Researcher: The target is a phage portal protein from Burkholderiaceae: MSAHAYIQWADVPQQLIDTSRQHVDEITEAQIVAFDGCPISGQLFQGSAEYVPHPADIKSLQVEYSFPRAVELRHALVDWFWYHGIHFMVVM

The starting antibody Fv, numbered sequentially along each chain, is: VH: QVQLVQSGAEVKKPGASVKVSCKASGYTFTDRILHWVRQAPGQGLEWMGRISKTSDVVKYAPRLQDRVTMTRDTSTSTVYMELSSLRSEDTAVYYCARLSSLEPAYWGQGTTVTVSS VL: DVVMTQSPLSLPVTLGQPASISCKSSQSVPDQFDRSLLNWFQQRPGQSPRRLIYWGSQLDSGVPDRFSGSGSGTDFTLKISRVEAEDVGVYYCMQLGPESSTFGQGTRLEIK

Modeller: All structures here, and all verdicts on whether binding rises, falls or holds, are computed rather than measured.

Researcher: Do VH S100K and VL R35W make the antibody bind better?

Modeller: No, predicted binding is far worse. VH Ser100 originally hydrogen-bonds to target Glu29, and VL Arg35 forms a salt bridge with target Glu64. Tryptophan cannot supply that charge, but this candidate has no reliable pose to show what happens.

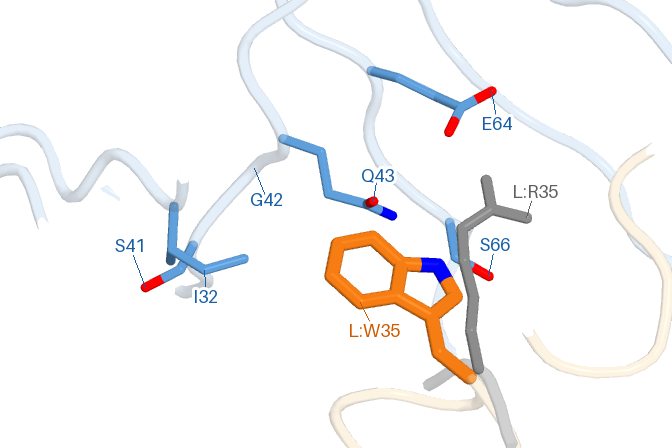
VL R35W near target Gln43, Glu64 and Ser66, with the old binder overlaid on the new pose, the old side chain gray, the new orange and target residues blue. Each close-up shows one of several predicted models, with close polar atoms joined by dashes; the text goes by what most predictions agree on, which may be fewer bonds.

Researcher: Consider VH V57R with VL G97M. Do they raise, lower or preserve binding?

Modeller: They lower predicted binding sharply. VH Val57 only grazes target Glu26, as VL Gly97 does target Ile27. Longer side chains may not fit there, though the new complex is too uncertain to tell.

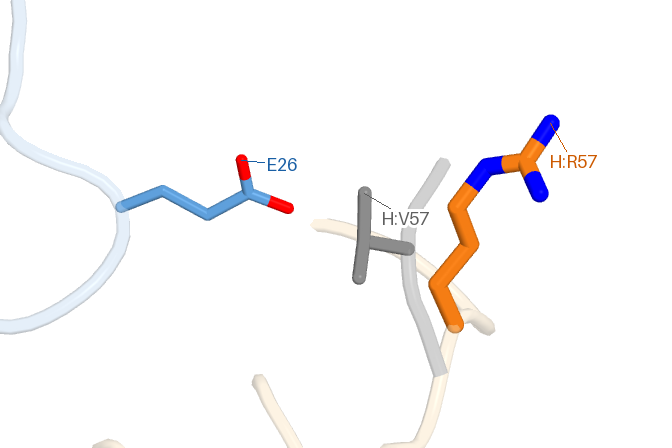
VH V57R beside target Glu26.

Researcher: Evaluate VH R98I with VL Q32G: better binder, worse or equivalent?

Modeller: A far worse predicted binder, with no dependable pose. VH Arg98 has no steady target contact in the working design, while VL Gln32 hydrogen-bonds to target Asp25 and Thr28. Losing that amide is a plausible cost, but either mutation could be responsible.

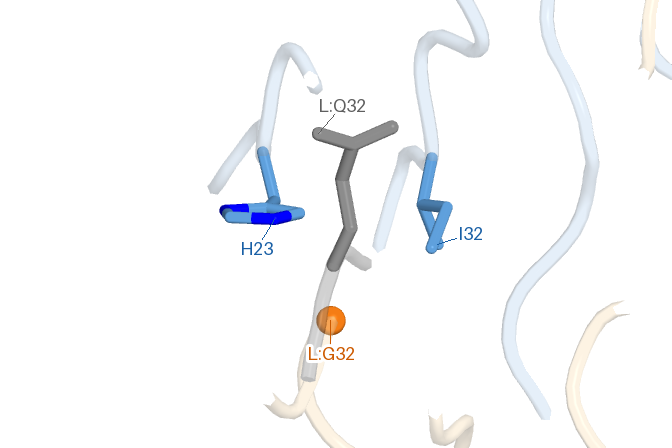
VL Q32G with target His23 and Ile32, the old binder overlaid on the new pose.

Researcher: Would VH I33L with VL F33M bind better or worse than the working design?

Modeller: Worse, by prediction. VH Ile33 rests against target Glu26, Ile27 and Glu29, and VL Phe33 against target Ile32, Gly42 and Gln43. Both replacements remain hydrophobic, so shape may matter, although neither can be placed confidently.

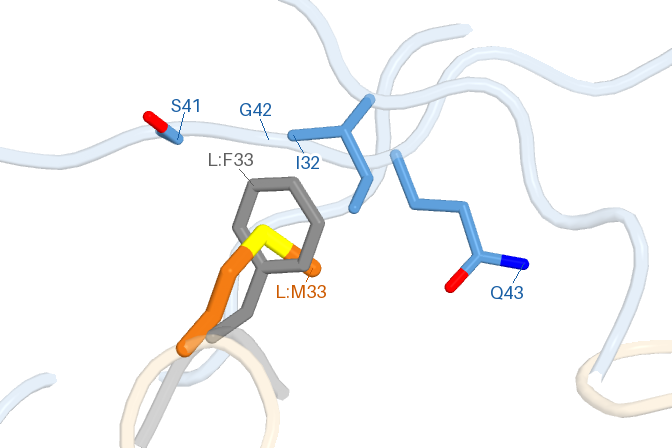
VL F33M in an overlay with target Ile32, Gly42 and Gln43.

Researcher: Pick the word for binding with VH S101M and VL Q58K: stronger or weaker?

Modeller: Stronger, as modelled, so both enter the working design. VH Met101 keeps serine's backbone hydrogen bond to target Thr28 and adds packing against that residue. Neither VL Gln58 nor Lys58 makes a steady contact here, which points toward methionine's larger nonpolar surface without isolating it.

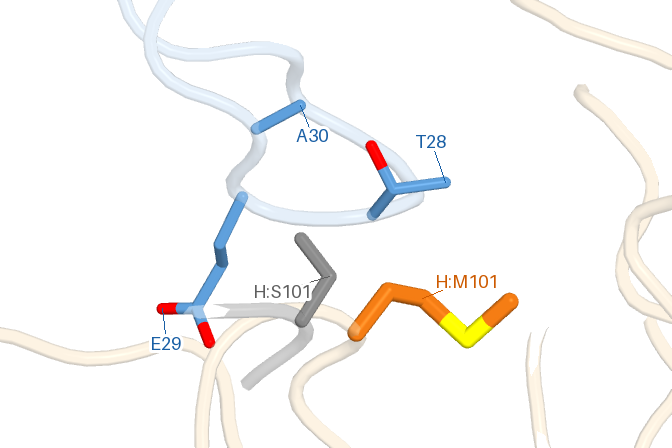
VH S101M beside target Thr28, Glu29 and Ala30.

Researcher: Do VL F33L and VL L96W improve binding?

Modeller: No, predicted binding falls steeply, and no trustworthy pose emerges. Leucine removes the VL Phe33 ring from the target surface around Gly42. Tryptophan may also be too bulky where VL Leu96 meets target Ile27.

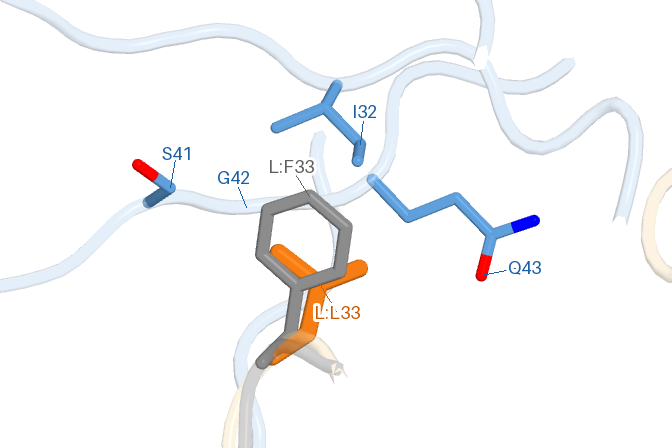
VL F33L in an overlay with target Ile32, Gly42 and Gln43.

Researcher: Does VL F33M alone raise, lower or preserve binding?

Modeller: It lowers predicted binding greatly. VL Met33 still reaches target Ile32, Gly42 and Gln43, plus Ser41, but the backbone hydrogen bond to target His4 disappears. VL Asp34 also loses its packing against target Ser2, while VL Arg35 gains a hydrogen bond to target Gln43. A flat, rigid ring probably seats this loop better than a flexible chain.

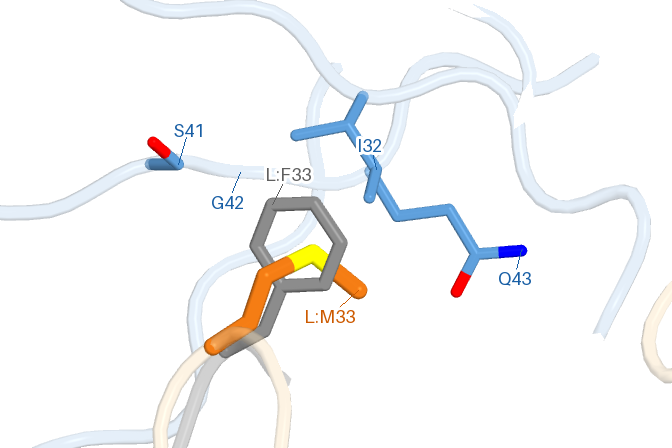
VL F33M in an overlay with target Ile32, Ser41, Gly42 and Gln43.

Researcher: Is VH L102T a better binder, worse or equivalent?

Modeller: A better predicted binder, and the mutation is kept. VH Leu102 contacts target Glu29 and Ala30, whereas threonine retains only Ala30. The contacts don't explain the gain, though a smaller, more polar residue may suit this spot.

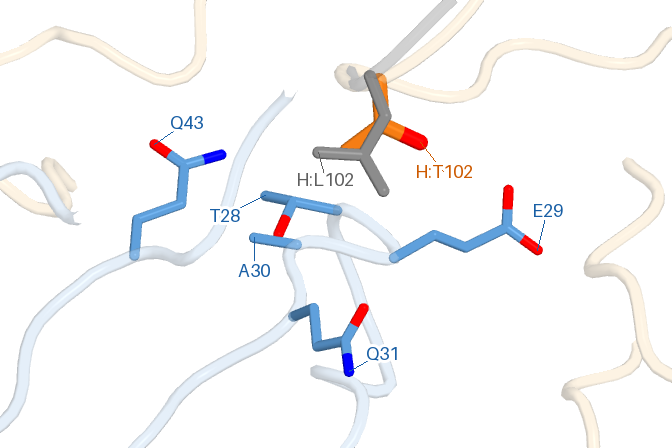
VH L102T near target Glu29, Ala30 and Gln43.

Researcher: Would VH R32W with VL L37M bind better or worse than the working design?

Modeller: Worse, in the prediction. VH residue 32 only brushes target Glu29 either way, and VL Met37 adds target Ile27 to leucine's contact with Thr28. Other packing appears, including VH Arg50 against target Ile27, which VL Pro98 leaves. Removing a positive charge near this acidic target loop may outweigh the additions.

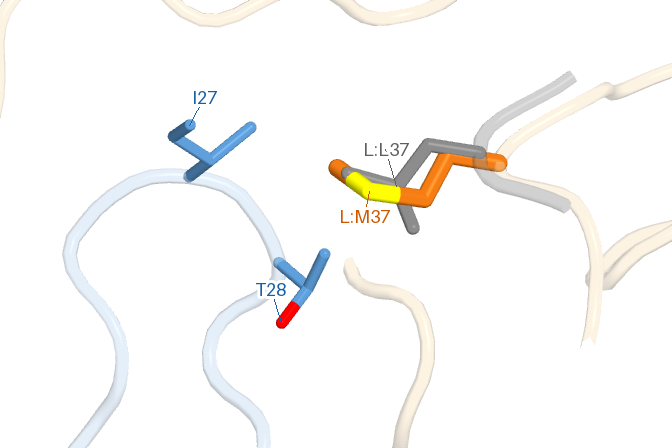
VL L37M beside target Ile27 and Thr28.

Researcher: With VH R98Y and VH T102E, is binding stronger or weaker?

Modeller: Weaker, as computed. In the current working design, VH Arg98 forms a salt bridge with target Glu29, which tyrosine loses. VH Glu102 keeps contact with target Ala30 and gains a hydrogen bond to target Gln43, but both mutations make the loop more negative, probably a poor match for Glu29.

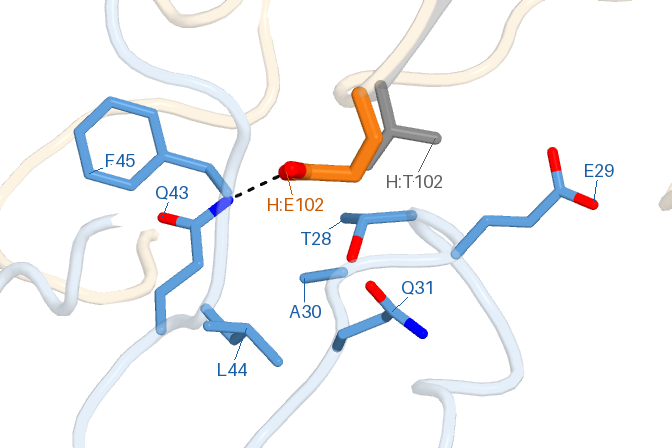
VH T102E near target Glu29, Ala30 and Gln43.

Researcher: Do VH I33R and VL R35V make it bind better?

Modeller: No, predicted binding is much worse, with the pose unresolved. Arginine puts a long, charged chain where VH Ile33 fits against target Glu26, Ile27 and Glu29. Valine cannot reproduce VL Arg35's hydrogen bond to target Tyr6 or its salt bridge with target Glu64.

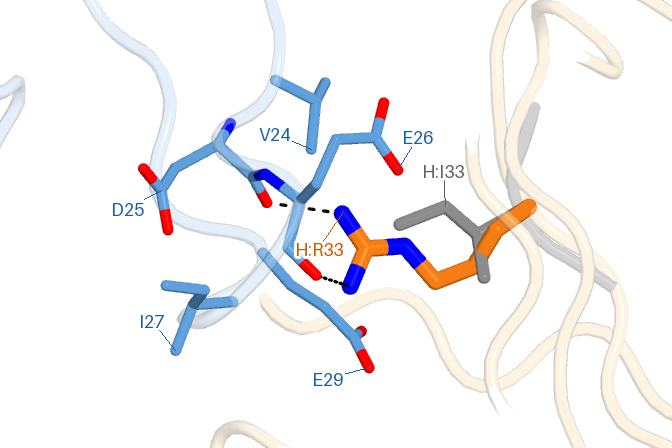
VH I33R in an overlay with target Glu26, Ile27 and Glu29.

Researcher: Consider VL D34A with VL K58M. Is binding raised, lowered or preserved?

Modeller: Lowered, by prediction. VL Asp34 hydrogen-bonds to target Ser66 and pairs with target Arg69, while alanine makes only glancing contacts. VL Met58 loses lysine's contact with target Tyr51. The missing carboxylate is a likely cost, though not separately tested.

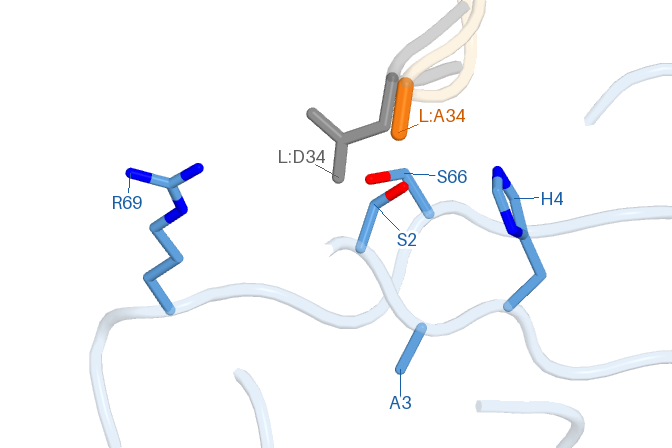
VL D34A near target Ser2, Ser66 and Arg69.

Researcher: Evaluate VH S100T with VH T102V: better, worse or equivalent?

Modeller: A better predicted binder, so both carry forward. VH Thr100 keeps the hydrogen bond to target Glu29, adds one to the Thr28 backbone and nestles against both, plausibly helped by its extra methyl group. VH Val102 contacts target Glu29 instead of Ala30. Meanwhile VL Trp55 picks up target Ala30, VL Lys58 pairs with target Glu64, and VH Glu103 no longer sits near the like-charged target Glu29. The credit belongs to the pair.

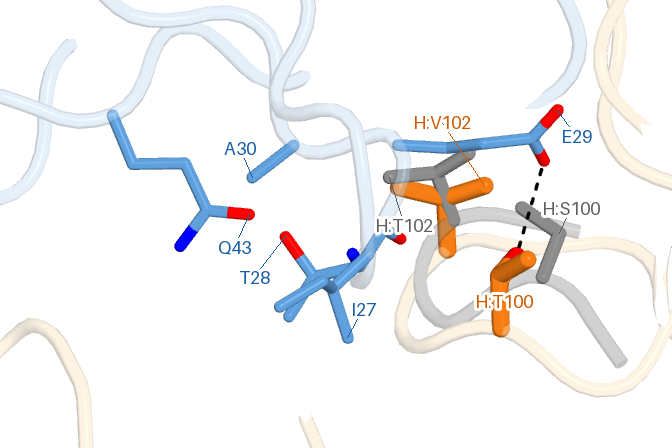
VH S100T and T102V around target Thr28, Glu29 and Ala30.

Researcher: Would VH R98N with VH T100F bind better or worse than that design?

Modeller: Far worse, as modelled. VH Asn98 loses the salt bridge to target Glu29. VH Phe100 still touches Glu29 but lacks a hydroxyl, and the hydrogen bonds to target Thr28 and Glu29 vanish. Bulk seems a poor substitute for these polar interactions.

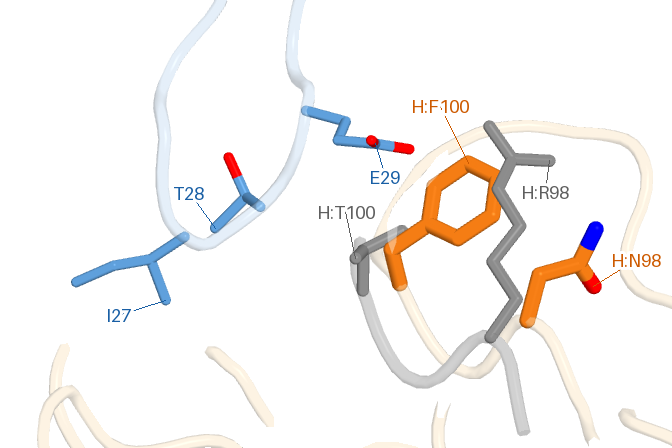
VH T100F and R98N near target Ile27, Thr28 and Glu29.

Researcher: Stronger or weaker with VH T100S and VH E103Y?

Modeller: Predicted binding is weaker. VH Ser100 retains only the hydrogen bond to target Glu29, and VH Tyr103 skims that residue, where glutamate had no steady contact. VL Arg35's bond to target Tyr6 and VL Lys58's bridge to target Glu64 also go, and new packing elsewhere apparently fails to compensate.

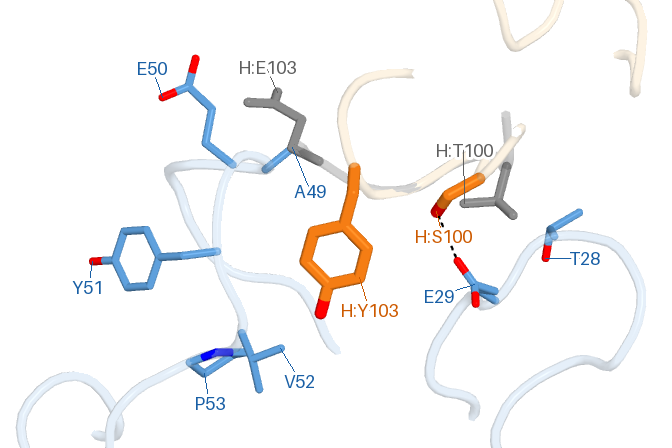
VH T100S and E103Y with target Thr28, Glu29 and Tyr51.

Researcher: Does VH I33D improve binding?

Modeller: No, predicted binding drops. VH Asp33 keeps the backbone hydrogen bond and packing with target Glu29 but loses isoleucine's contacts with target Glu26 and Ile27. It also sets a negative charge beside Glu29, so repulsion probably compounds the lost packing.

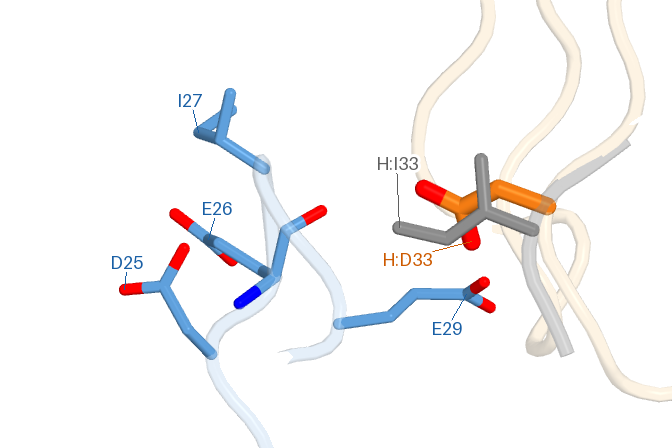
VH I33D beside target Glu26, Ile27 and Glu29.

Researcher: Do VH V102A and VH E103Y raise, lower or preserve binding?

Modeller: They lower computed binding. VH Ala102 keeps valine's contact with target Glu29 and gains a backbone hydrogen bond to target Thr28, while VH Tyr103 again only grazes Glu29. These contacts don't account for the decline. Both candidates carrying this tyrosine fare worse, but neither isolates it.

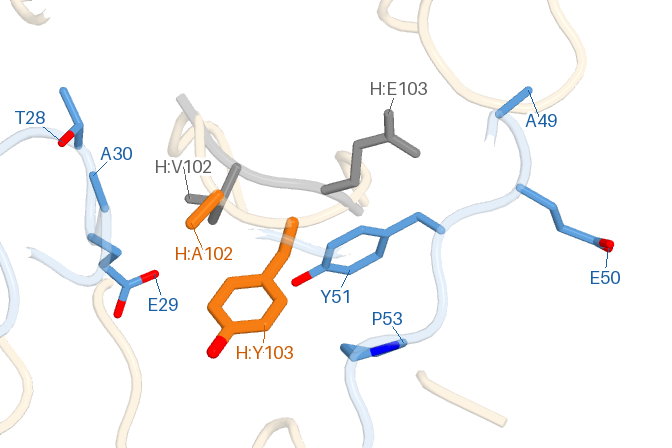
VH V102A and E103Y with target Thr28, Glu29 and Tyr51.

Researcher: Which design ranks highest overall?

Modeller: The one carrying VH S100T, S101M and L102V with VL Q58K. Its predicted binding is far better than the start's, and its modelled interface is moderately confident: VH: QVQLVQSGAEVKKPGASVKVSCKASGYTFTDRILHWVRQAPGQGLEWMGRISKTSDVVKYAPRLQDRVTMTRDTSTSTVYMELSSLRSEDTAVYYCARLTMVEPAYWGQGTTVTVSS VL: DVVMTQSPLSLPVTLGQPASISCKSSQSVPDQFDRSLLNWFQQRPGQSPRRLIYWGSKLDSGVPDRFSGSGSGTDFTLKISRVEAEDVGVYYCMQLGPESSTFGQGTRLEIK

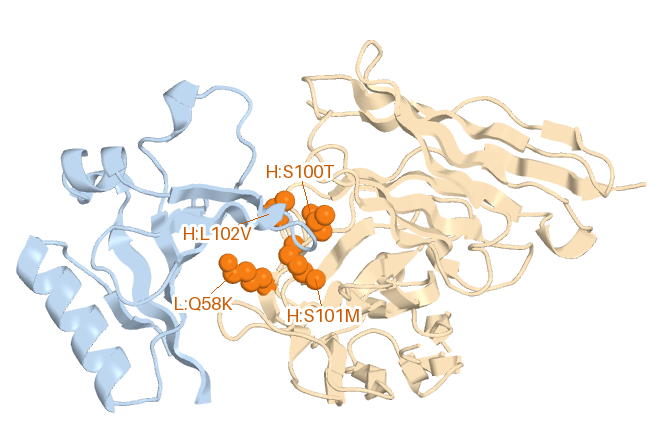
The whole final complex, with the target pale blue, the binder pale orange and side chains that differ from the start as orange spheres.

Researcher: What does this target want from a binder?

Modeller: The predictions favor close packing and matched polar groups along target Asp25 to Ala30. That means hydrophobic VH Ile33, positive VH Arg98 opposite target Glu29, a small hydroxyl-bearing VH Thr100, and nonpolar VH Met101 and Val102. VL Gln32 adds hydrogen bonds, and VL Leu37, Trp55 and Leu96 add packing.

On the neighbouring target surface, they favor an aromatic ring at VL Phe33 and complementary charges: VL Asp34 for target Arg69, and VL Arg35 and Lys58 for target Glu64.

They disfavor negative charge near target Glu29, aliphatic replacements for VL Phe33, and trading hydrogen bonds or salt bridges for bulk. Single mutations support keeping VH Ile33 and VL Phe33, while most other preferences rest on paired mutations or modelled contacts and are less certain.